User: The target is a glutaredoxin domain-containing protein from Chromadorea: MGNSPSISGQVFDTEIRNEVNADPVVMYSKKSCGYCKMAKTLLAEAKVDFVEKELDIVAKERPDEYQQYVNGLVYVTRSTTVPQIFICGKYIGGYTELNKLKEARKLLEAVEECA

The starting binder is a nanobody: QVQLQESGGGLVQPGGSLRLSCAASGFTGSLDTLYWVRQAPEKGLEWVSTIELDDGDTVYKDSVKGRFTVSRDNAKNTLYLQMNSLKPEDAAQYYCAAQYIYTVLGYDYRGQGTQVTVSS

Predicted complex (target, then binder):
């Protein structure tokens, strides 16, 4: 059994910040999310590598910590929907914002800032 | 419009059992997950159990694991919570809740709840 979240683990924003800074592109997703699939396709076509954090997996592997984990994500981004996409540790938004970067031809430039 | 209605609550002695039901109607094809959550007086909403609609996988809060079982009627969007070995700390208003495939935090739908009281 996990410990009570009221002690120190109520919001895992430090873990989220560590994750999004560990790789140039990090995406938080859910298994059946259509915009998540579109965002992954966009990145693949642009030949941009990314790390996917699939929330469905987190929920199954860490059930008693899952709420603190997603509280951390929402604390960092202020967004309650997927996908949530970070480039070089900066929250970009979801599919719409990612697509705007691609269409403005600024996606590779953004990724290369920390490559 | 999605509607959720819980039933089956009541008064039970410590160690007793109850079976809660959640009748669901108006669902679209976009729901991902159903939940049981509960709220004790002057406390926040506490997650109890999850069932994923696509594969039937279930997850439980550690404190209820082995005592509570969630299940789903194959023919209907009806969610059940079998609660065994009930303890005073399980007393709460119990809600079923639903989340869309894109939601990260919160519950898109929640019923009005059913009260579970555990007293000697």

Where do they meet?

Model: In the model, the nanobody's CDR1 and CDR2 face a charged patch formed by target Lys30, Lys31, Asp56 and Lys60. CDR3 reaches from target Lys30 to the loop at Thr80 to Val82 and the nonpolar side chains of Leu55, Val70 and Val74, while the framework meets target Pro63 and Asp64. Numbering is sequential along each chain and follows no antibody scheme. All structures and changes in binding here are predictions, not measurements.

User: What does Y102F in the binder's CDR3 do?

Model: The mutant scores below the starting design. Binder Tyr102 rests against target Thr81 and forms a main-chain hydrogen bond with Val82. Phenylalanine lacks only the hydroxyl, which suggests that the polar tip matters, but the mutant cannot be placed reliably and the old contacts do not explain why.

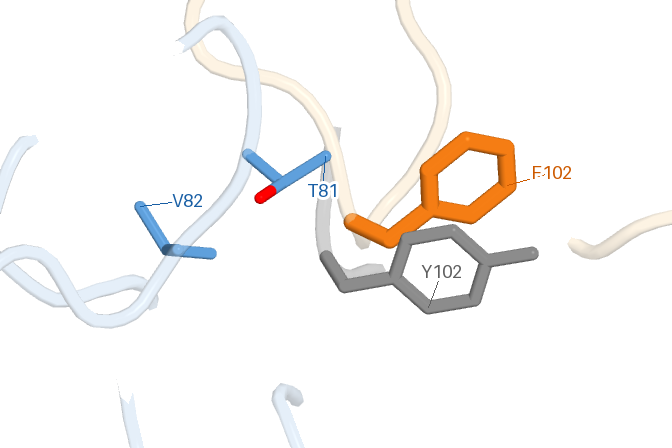
Y102F near target Thr81 and Val82, with the old side chain gray, the new one orange and target residues blue. These views use one predicted model apiece and draw its polar contacts as dashes; only those that persist from model to model count as bonds in the text.

User: And L105V, in the same loop?

Model: Its predicted effect is negative. Binder Leu105 makes a nonpolar contact with target Val74, whereas the mutant has no dependable placement. Valine is still hydrophobic, but it may be too short to reach that helix.

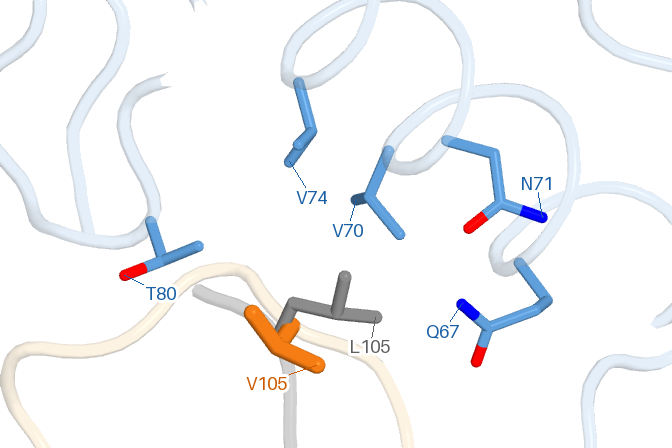
L105V beside target Val70, Asn71 and Val74.

User: How does V59I in CDR2 fare?

Model: It scores about level with the start, so it is not kept. Binder Val59 touches target Pro63, and isoleucine also reaches target Ala59 and Lys60. Touching more of the target does not necessarily improve predicted binding.

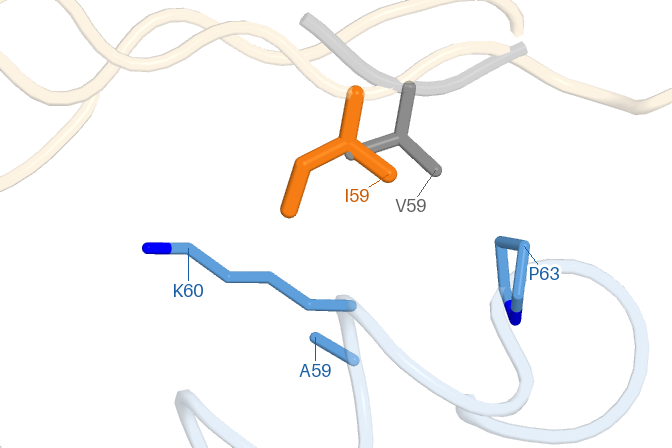
V59I with target Ala59, Lys60 and Pro63.

User: What about V104L in CDR3?

Model: The calculation strongly disfavors it. Binder Val104 nestles among target Leu55, Val70, Thr80, Thr81 and Val82, and its main chain hydrogen-bonds to that of Thr80. With leucine, no convincing complex emerges. The pocket probably cannot take a longer side chain without disturbing that backbone pairing.

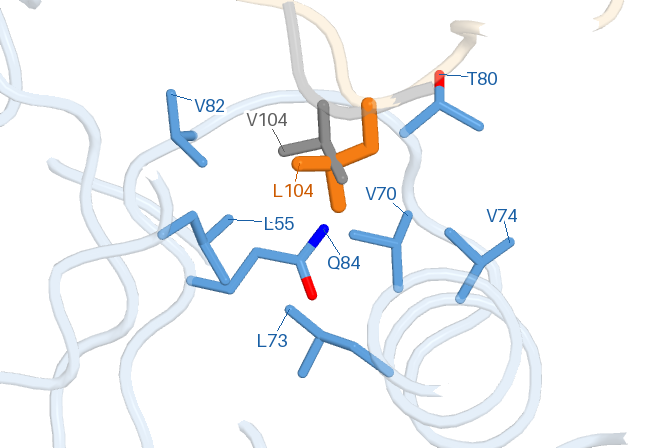
V104L among target Leu55, Val70, Val74, Thr80 and Val82.

User: What happens with D54Q in CDR2?

Model: By the model, this mutant is less likely to bind than the start. Binder Asp54 forms a salt bridge with target Lys31. Neutral glutamine cannot supply that charge pairing, which may be why the mutant's position on the target is uncertain.

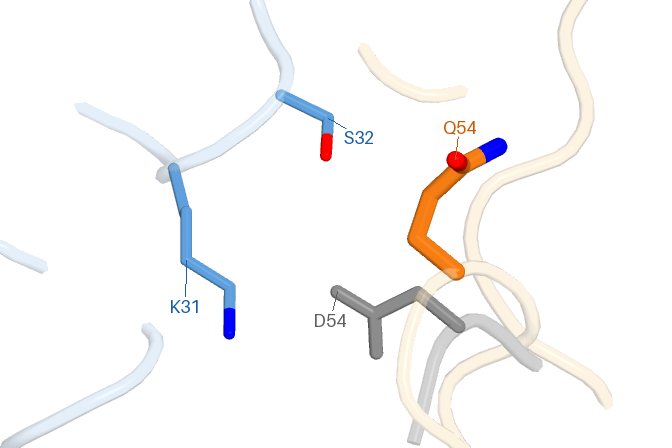
D54Q next to target Lys31 and Ser32.

User: And E52F, also in CDR2?

Model: It scores above the start and becomes the best design so far. Binder Glu52 pairs with target Lys31 and Lys60 but lies near the negative Asp56. Phenylalanine instead lies against target Ala59 and Lys60, plausibly relieving repulsion while covering the lysine's hydrocarbon stem.

Elsewhere, binder Trp47, Leu105 and Tyr107 gain contacts with target Asp64, Thr80 and Ile7, respectively. Binder Asp55 loses its salt bridge to target Lys31, and binder Asp62 loses both a backbone hydrogen bond and a like-charge encounter with target Asp64.

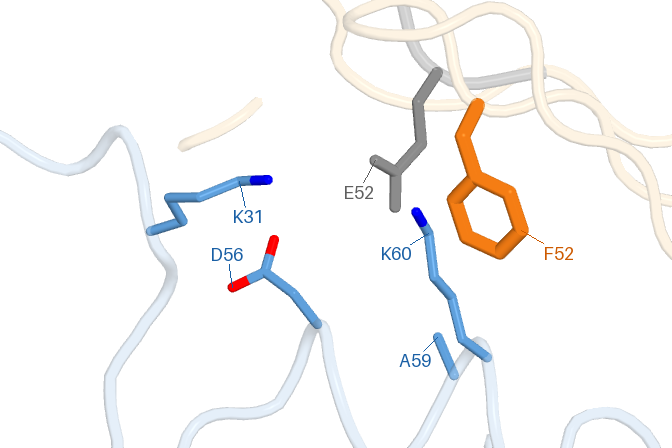
E52F with target Lys31, Asp56, Ala59 and Lys60.

User: With Phe52 carried forward, what does D32N in CDR1 do?

Model: The predicted effect is negative. Binder Asp32 forms a salt bridge with target Lys30 while sitting close to target Asp56. Asparagine removes both charge interactions and simply touches the lysine. Here the attraction seems to be worth more than the repulsion costs.

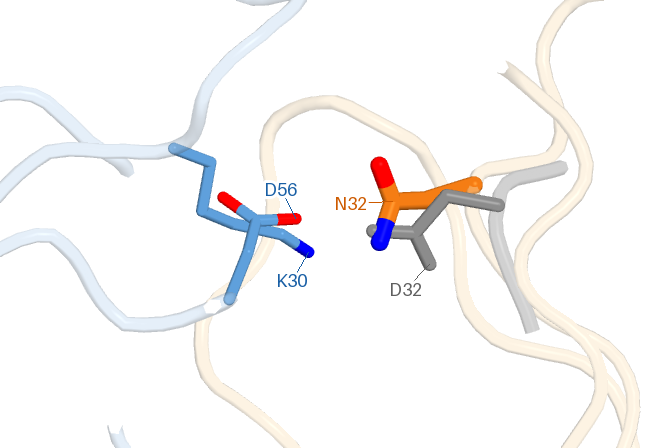
D32N beside target Lys30 and Asp56.

User: How about T103N in CDR3?

Model: It scores below the best design so far. Threonine and asparagine both allow a backbone hydrogen bond with target Lys30, and binder Ile101 gains one to the same lysine. These contacts do not account for the decline.

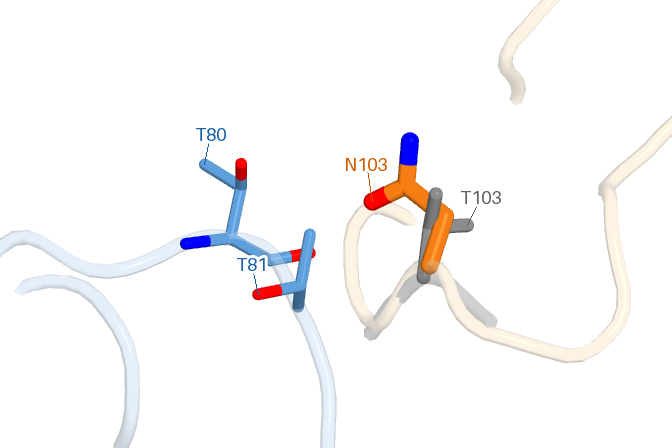
T103N near target Thr80 and Thr81.

User: What does F52T do?

Model: The mutant is much less likely to bind, by the model. Binder Phe52 covers target Ala59 and Lys60, while the threonine version finds no reliable fit. A small, neutral side chain presumably offers neither the ring's packing nor the original glutamate's salt bridges.

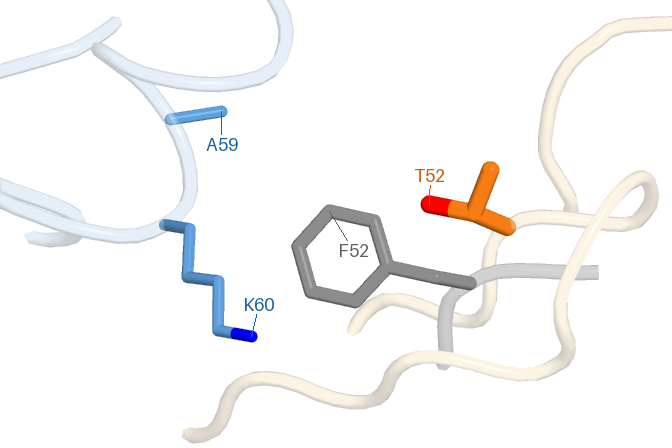
F52T facing target Ala59 and Lys60.

User: What about D32E?

Model: It is disfavored by the calculation. Like aspartate, binder Glu32 pairs with target Lys30 and stays near target Asp56, and it also presses against the lysine. Since the charge is unchanged, the extra length may be the problem, although the contacts show no obvious fault.

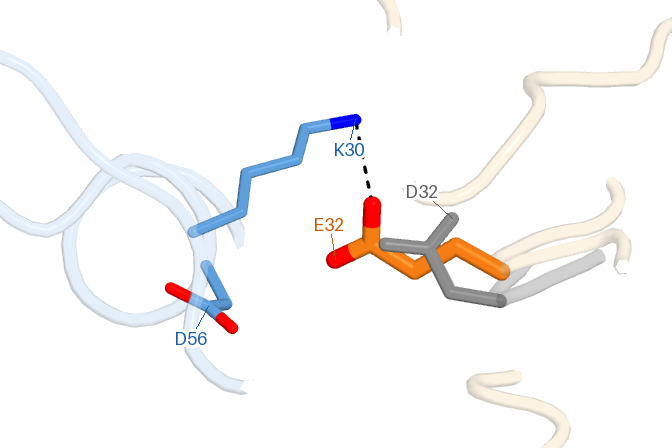
D32E with target Lys30 and Asp56.

User: And F52Q?

Model: That scores far below the best design so far. The ring's contacts with target Ala59 and Lys60 give way to an uncertain complex. Glutamine resembles an uncharged glutamate, so merely removing the charge near target Asp56 seems insufficient to explain phenylalanine's advantage.

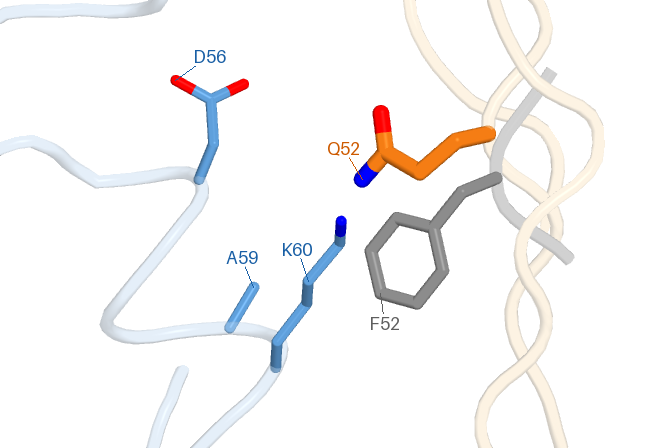
F52Q near target Asp56, Ala59 and Lys60.

User: How does Q99I in CDR3 compare?

Model: Its predicted effect is strongly negative. Binder Gln99 hydrogen-bonds to target Lys30, and the isoleucine mutant cannot be positioned with confidence. A branched, nonpolar side chain may suit this polar spot poorly, or it may alter the loop's shape.

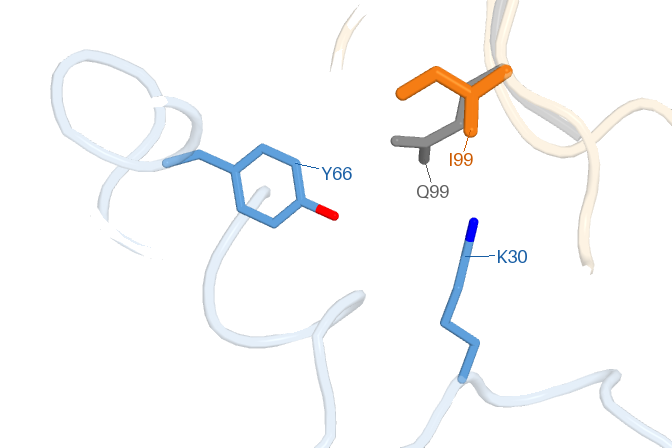
Q99I with target Lys30 and Tyr66.

User: What happens with F52S?

Model: The calculation disfavors it heavily and yields no trustworthy arrangement. Serine has little surface with which to replace the ring against target Ala59 and Lys60. Together with threonine and glutamine, it points to a role for broad nonpolar contact at binder position 52.

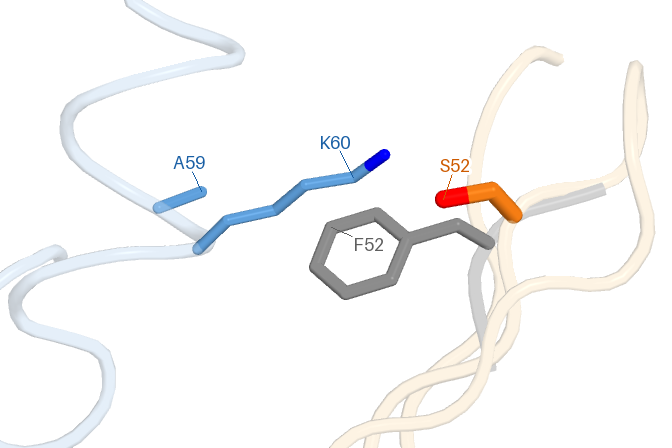
F52S beside target Ala59 and Lys60.

User: And T103L?

Model: This mutant scores below the best design so far. The backbone hydrogen bond with target Lys30 persists, while binder Tyr107 trades its contact with target Ile7 for a backbone hydrogen bond with Gln67. Leucine finds no packing partner on the target, but the cause of the drop is unclear.

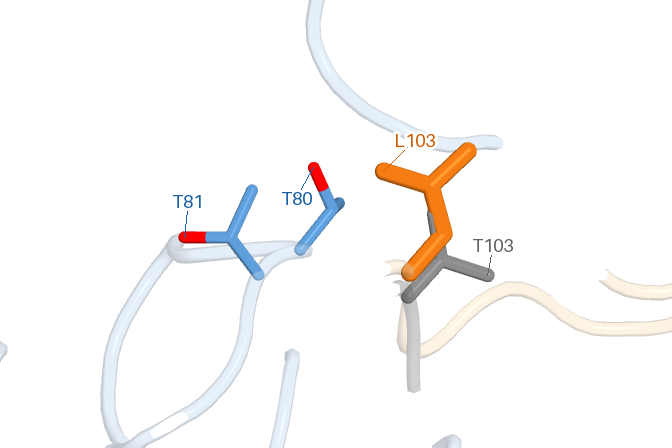
T103L next to target Thr80 and Thr81.

User: What does V104S do?

Model: It makes binding far less likely, by the model. In the best design so far, binder Val104 sits against target Leu55, Thr80 and Thr81 and pairs its backbone with Thr80. The serine mutant has no well-defined placement, probably because a small polar group leaves the pocket underfilled. Taken with leucine, this suggests that both size and hydrophobicity matter.

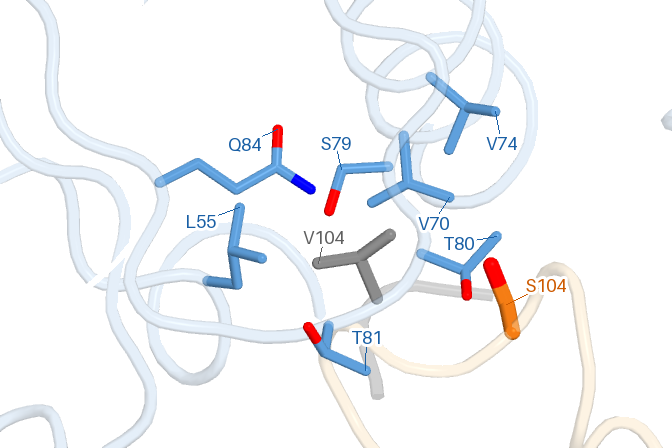
V104S laid onto the earlier design's pose, among target Leu55, Val70, Val74, Thr80 and Thr81.

User: How does T103E fare?

Model: The predicted effect is positive, making this the best design so far. Binder Glu103 keeps threonine's backbone hydrogen bond with target Lys30. Binder Ile101 and Val104 gain backbone hydrogen bonds with target Lys30 and Tyr66, respectively, and binder Leu105 picks up contact with target Val74. Binder Gln99 loses its bond to Lys30.

A negative charge near that lysine could explain why glutamate helps where asparagine and leucine do not, though no salt bridge is predicted. The Ile101 bond alone is an unlikely cause, since T103N also gains it.

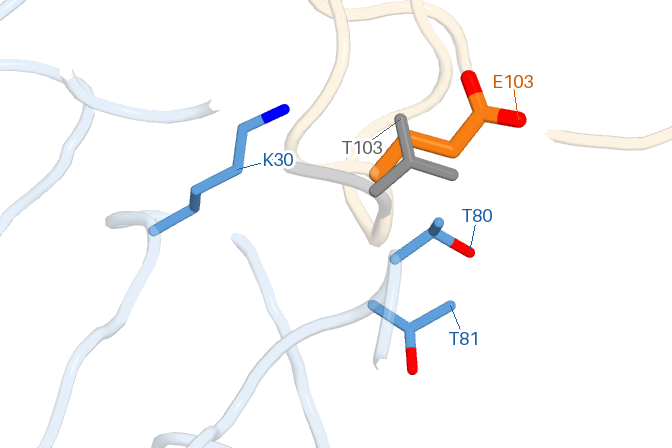
T103E with target Lys30, Thr80 and Thr81.

User: With Phe52 and Glu103 both in place, what does D32E do?

Model: It scores far below the best design so far. Either acid at binder position 32 pairs with target Lys30 and lies near Asp56, but with glutamate, binder Ile101 loses its backbone hydrogen bond to that lysine. The longer side chain may disturb how CDR1 and CDR3 share it.

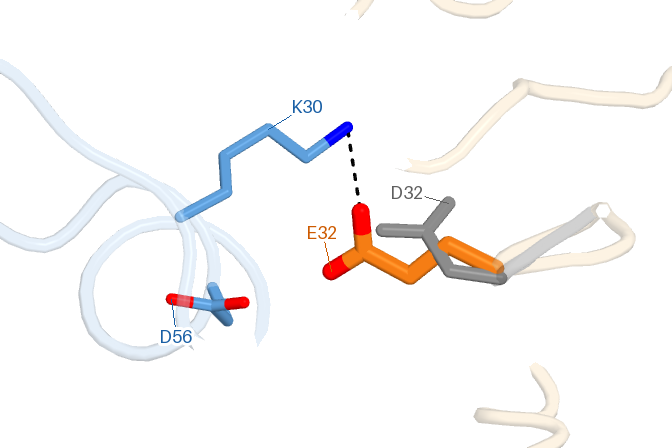
D32E alongside target Lys30 and Asp56.

User: What about G106P in CDR3?

Model: The calculation strongly favors it, and it becomes the best design so far. Binder Gly106 has a backbone hydrogen bond with target Gln67, whereas proline lies against both Tyr66 and Gln67. Binder Gln99 and Val104 lose hydrogen bonds to target Tyr66. The new packing apparently outweighs those losses, and replacing flexible glycine with proline may also hold the loop in a suitable shape.

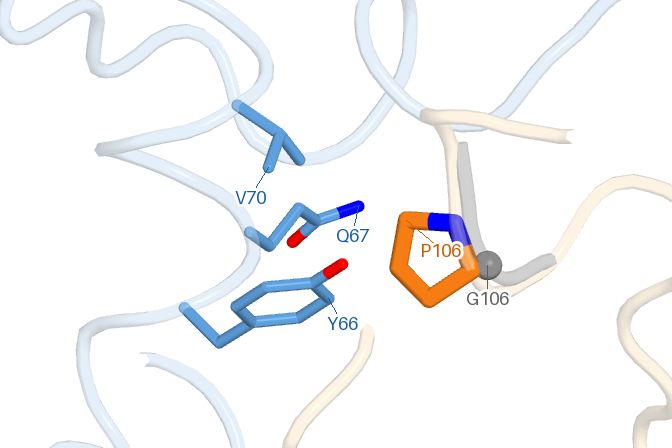
G106P beside target Tyr66, Gln67 and Val70.

User: Keeping Pro106, what does Y35M in CDR1 do?

Model: Its predicted effect is negative. Binder Tyr35 only grazes target Tyr66, and methionine makes no consistent contact. Binder Asp32 gains packing against target Lys30 and binder Gln99 regains its hydrogen bond there, but binder Asp62 comes near the like-charged target Asp64. That repulsion may contribute, or the tyrosine may support the binder's own loops.

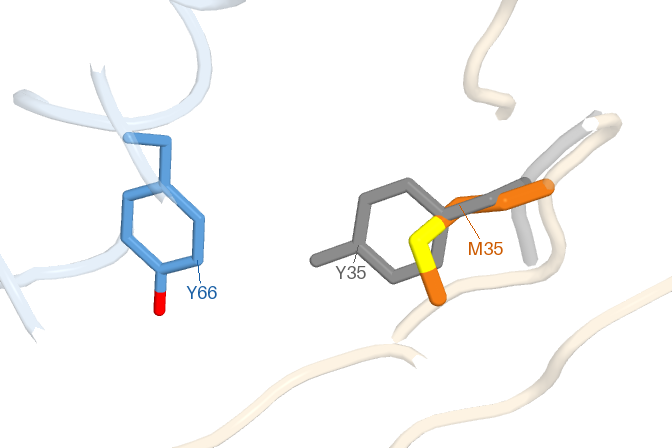
Y35M near target Tyr66.

User: Which design is best overall?

Model: The one carrying E52F+T103E+G106P, which scores far above the start and has a confidently predicted interface. Its sequence is: QVQLQESGGGLVQPGGSLRLSCAASGFTGSLDTLYWVRQAPEKGLEWVSTIFLDDGDTVYKDSVKGRFTVSRDNAKNTLYLQMNSLKPEDAAQYYCAAQYIYEVLPYDYRGQGTQVTVSS

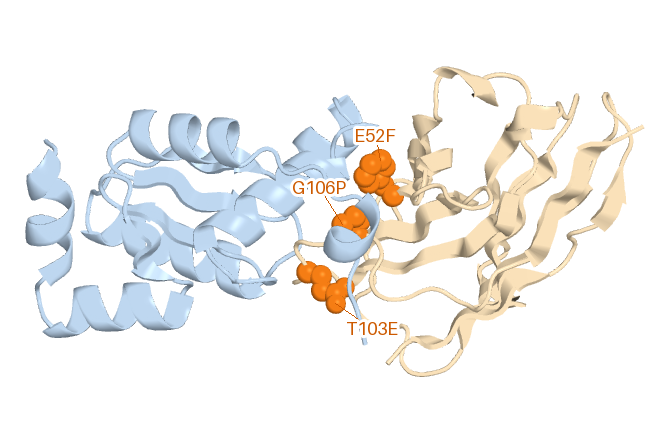
The final complex, with the target pale blue, the binder pale orange and the E52F+T103E+G106P side chains as orange spheres.

User: What does this target want from a binder?

Model: The predictions favor acids facing its lysines, combined with closely fitted nonpolar packing. In the final model, binder Asp32 pairs with target Lys30, binder Asp54 with target Lys31, and binder Asp55 and Asp57 with target Lys60. Binder positions 100, 101 and 103 make backbone hydrogen bonds with Lys30, and glutamate is the preferred residue among those tried at 103. Binder Tyr102 and Val104 pair their main chains with target Val82 and Thr80.

For packing, the predictions favor phenylalanine at binder position 52 over target Ala59 and Lys60, valine at 104 in the pocket by target Leu55, leucine at 105 against target Val70 and Val74, and proline at 106 against target Tyr66 and Gln67.

On the binder, they disfavor neutral polar residues at 52, a longer or a small polar side chain at 104, a shorter one at 105, neutralizing Asp32 or Asp54, and lengthening Asp32. They also favor keeping Tyr35, Gln99 and Tyr102, although each is compared with only one substitution.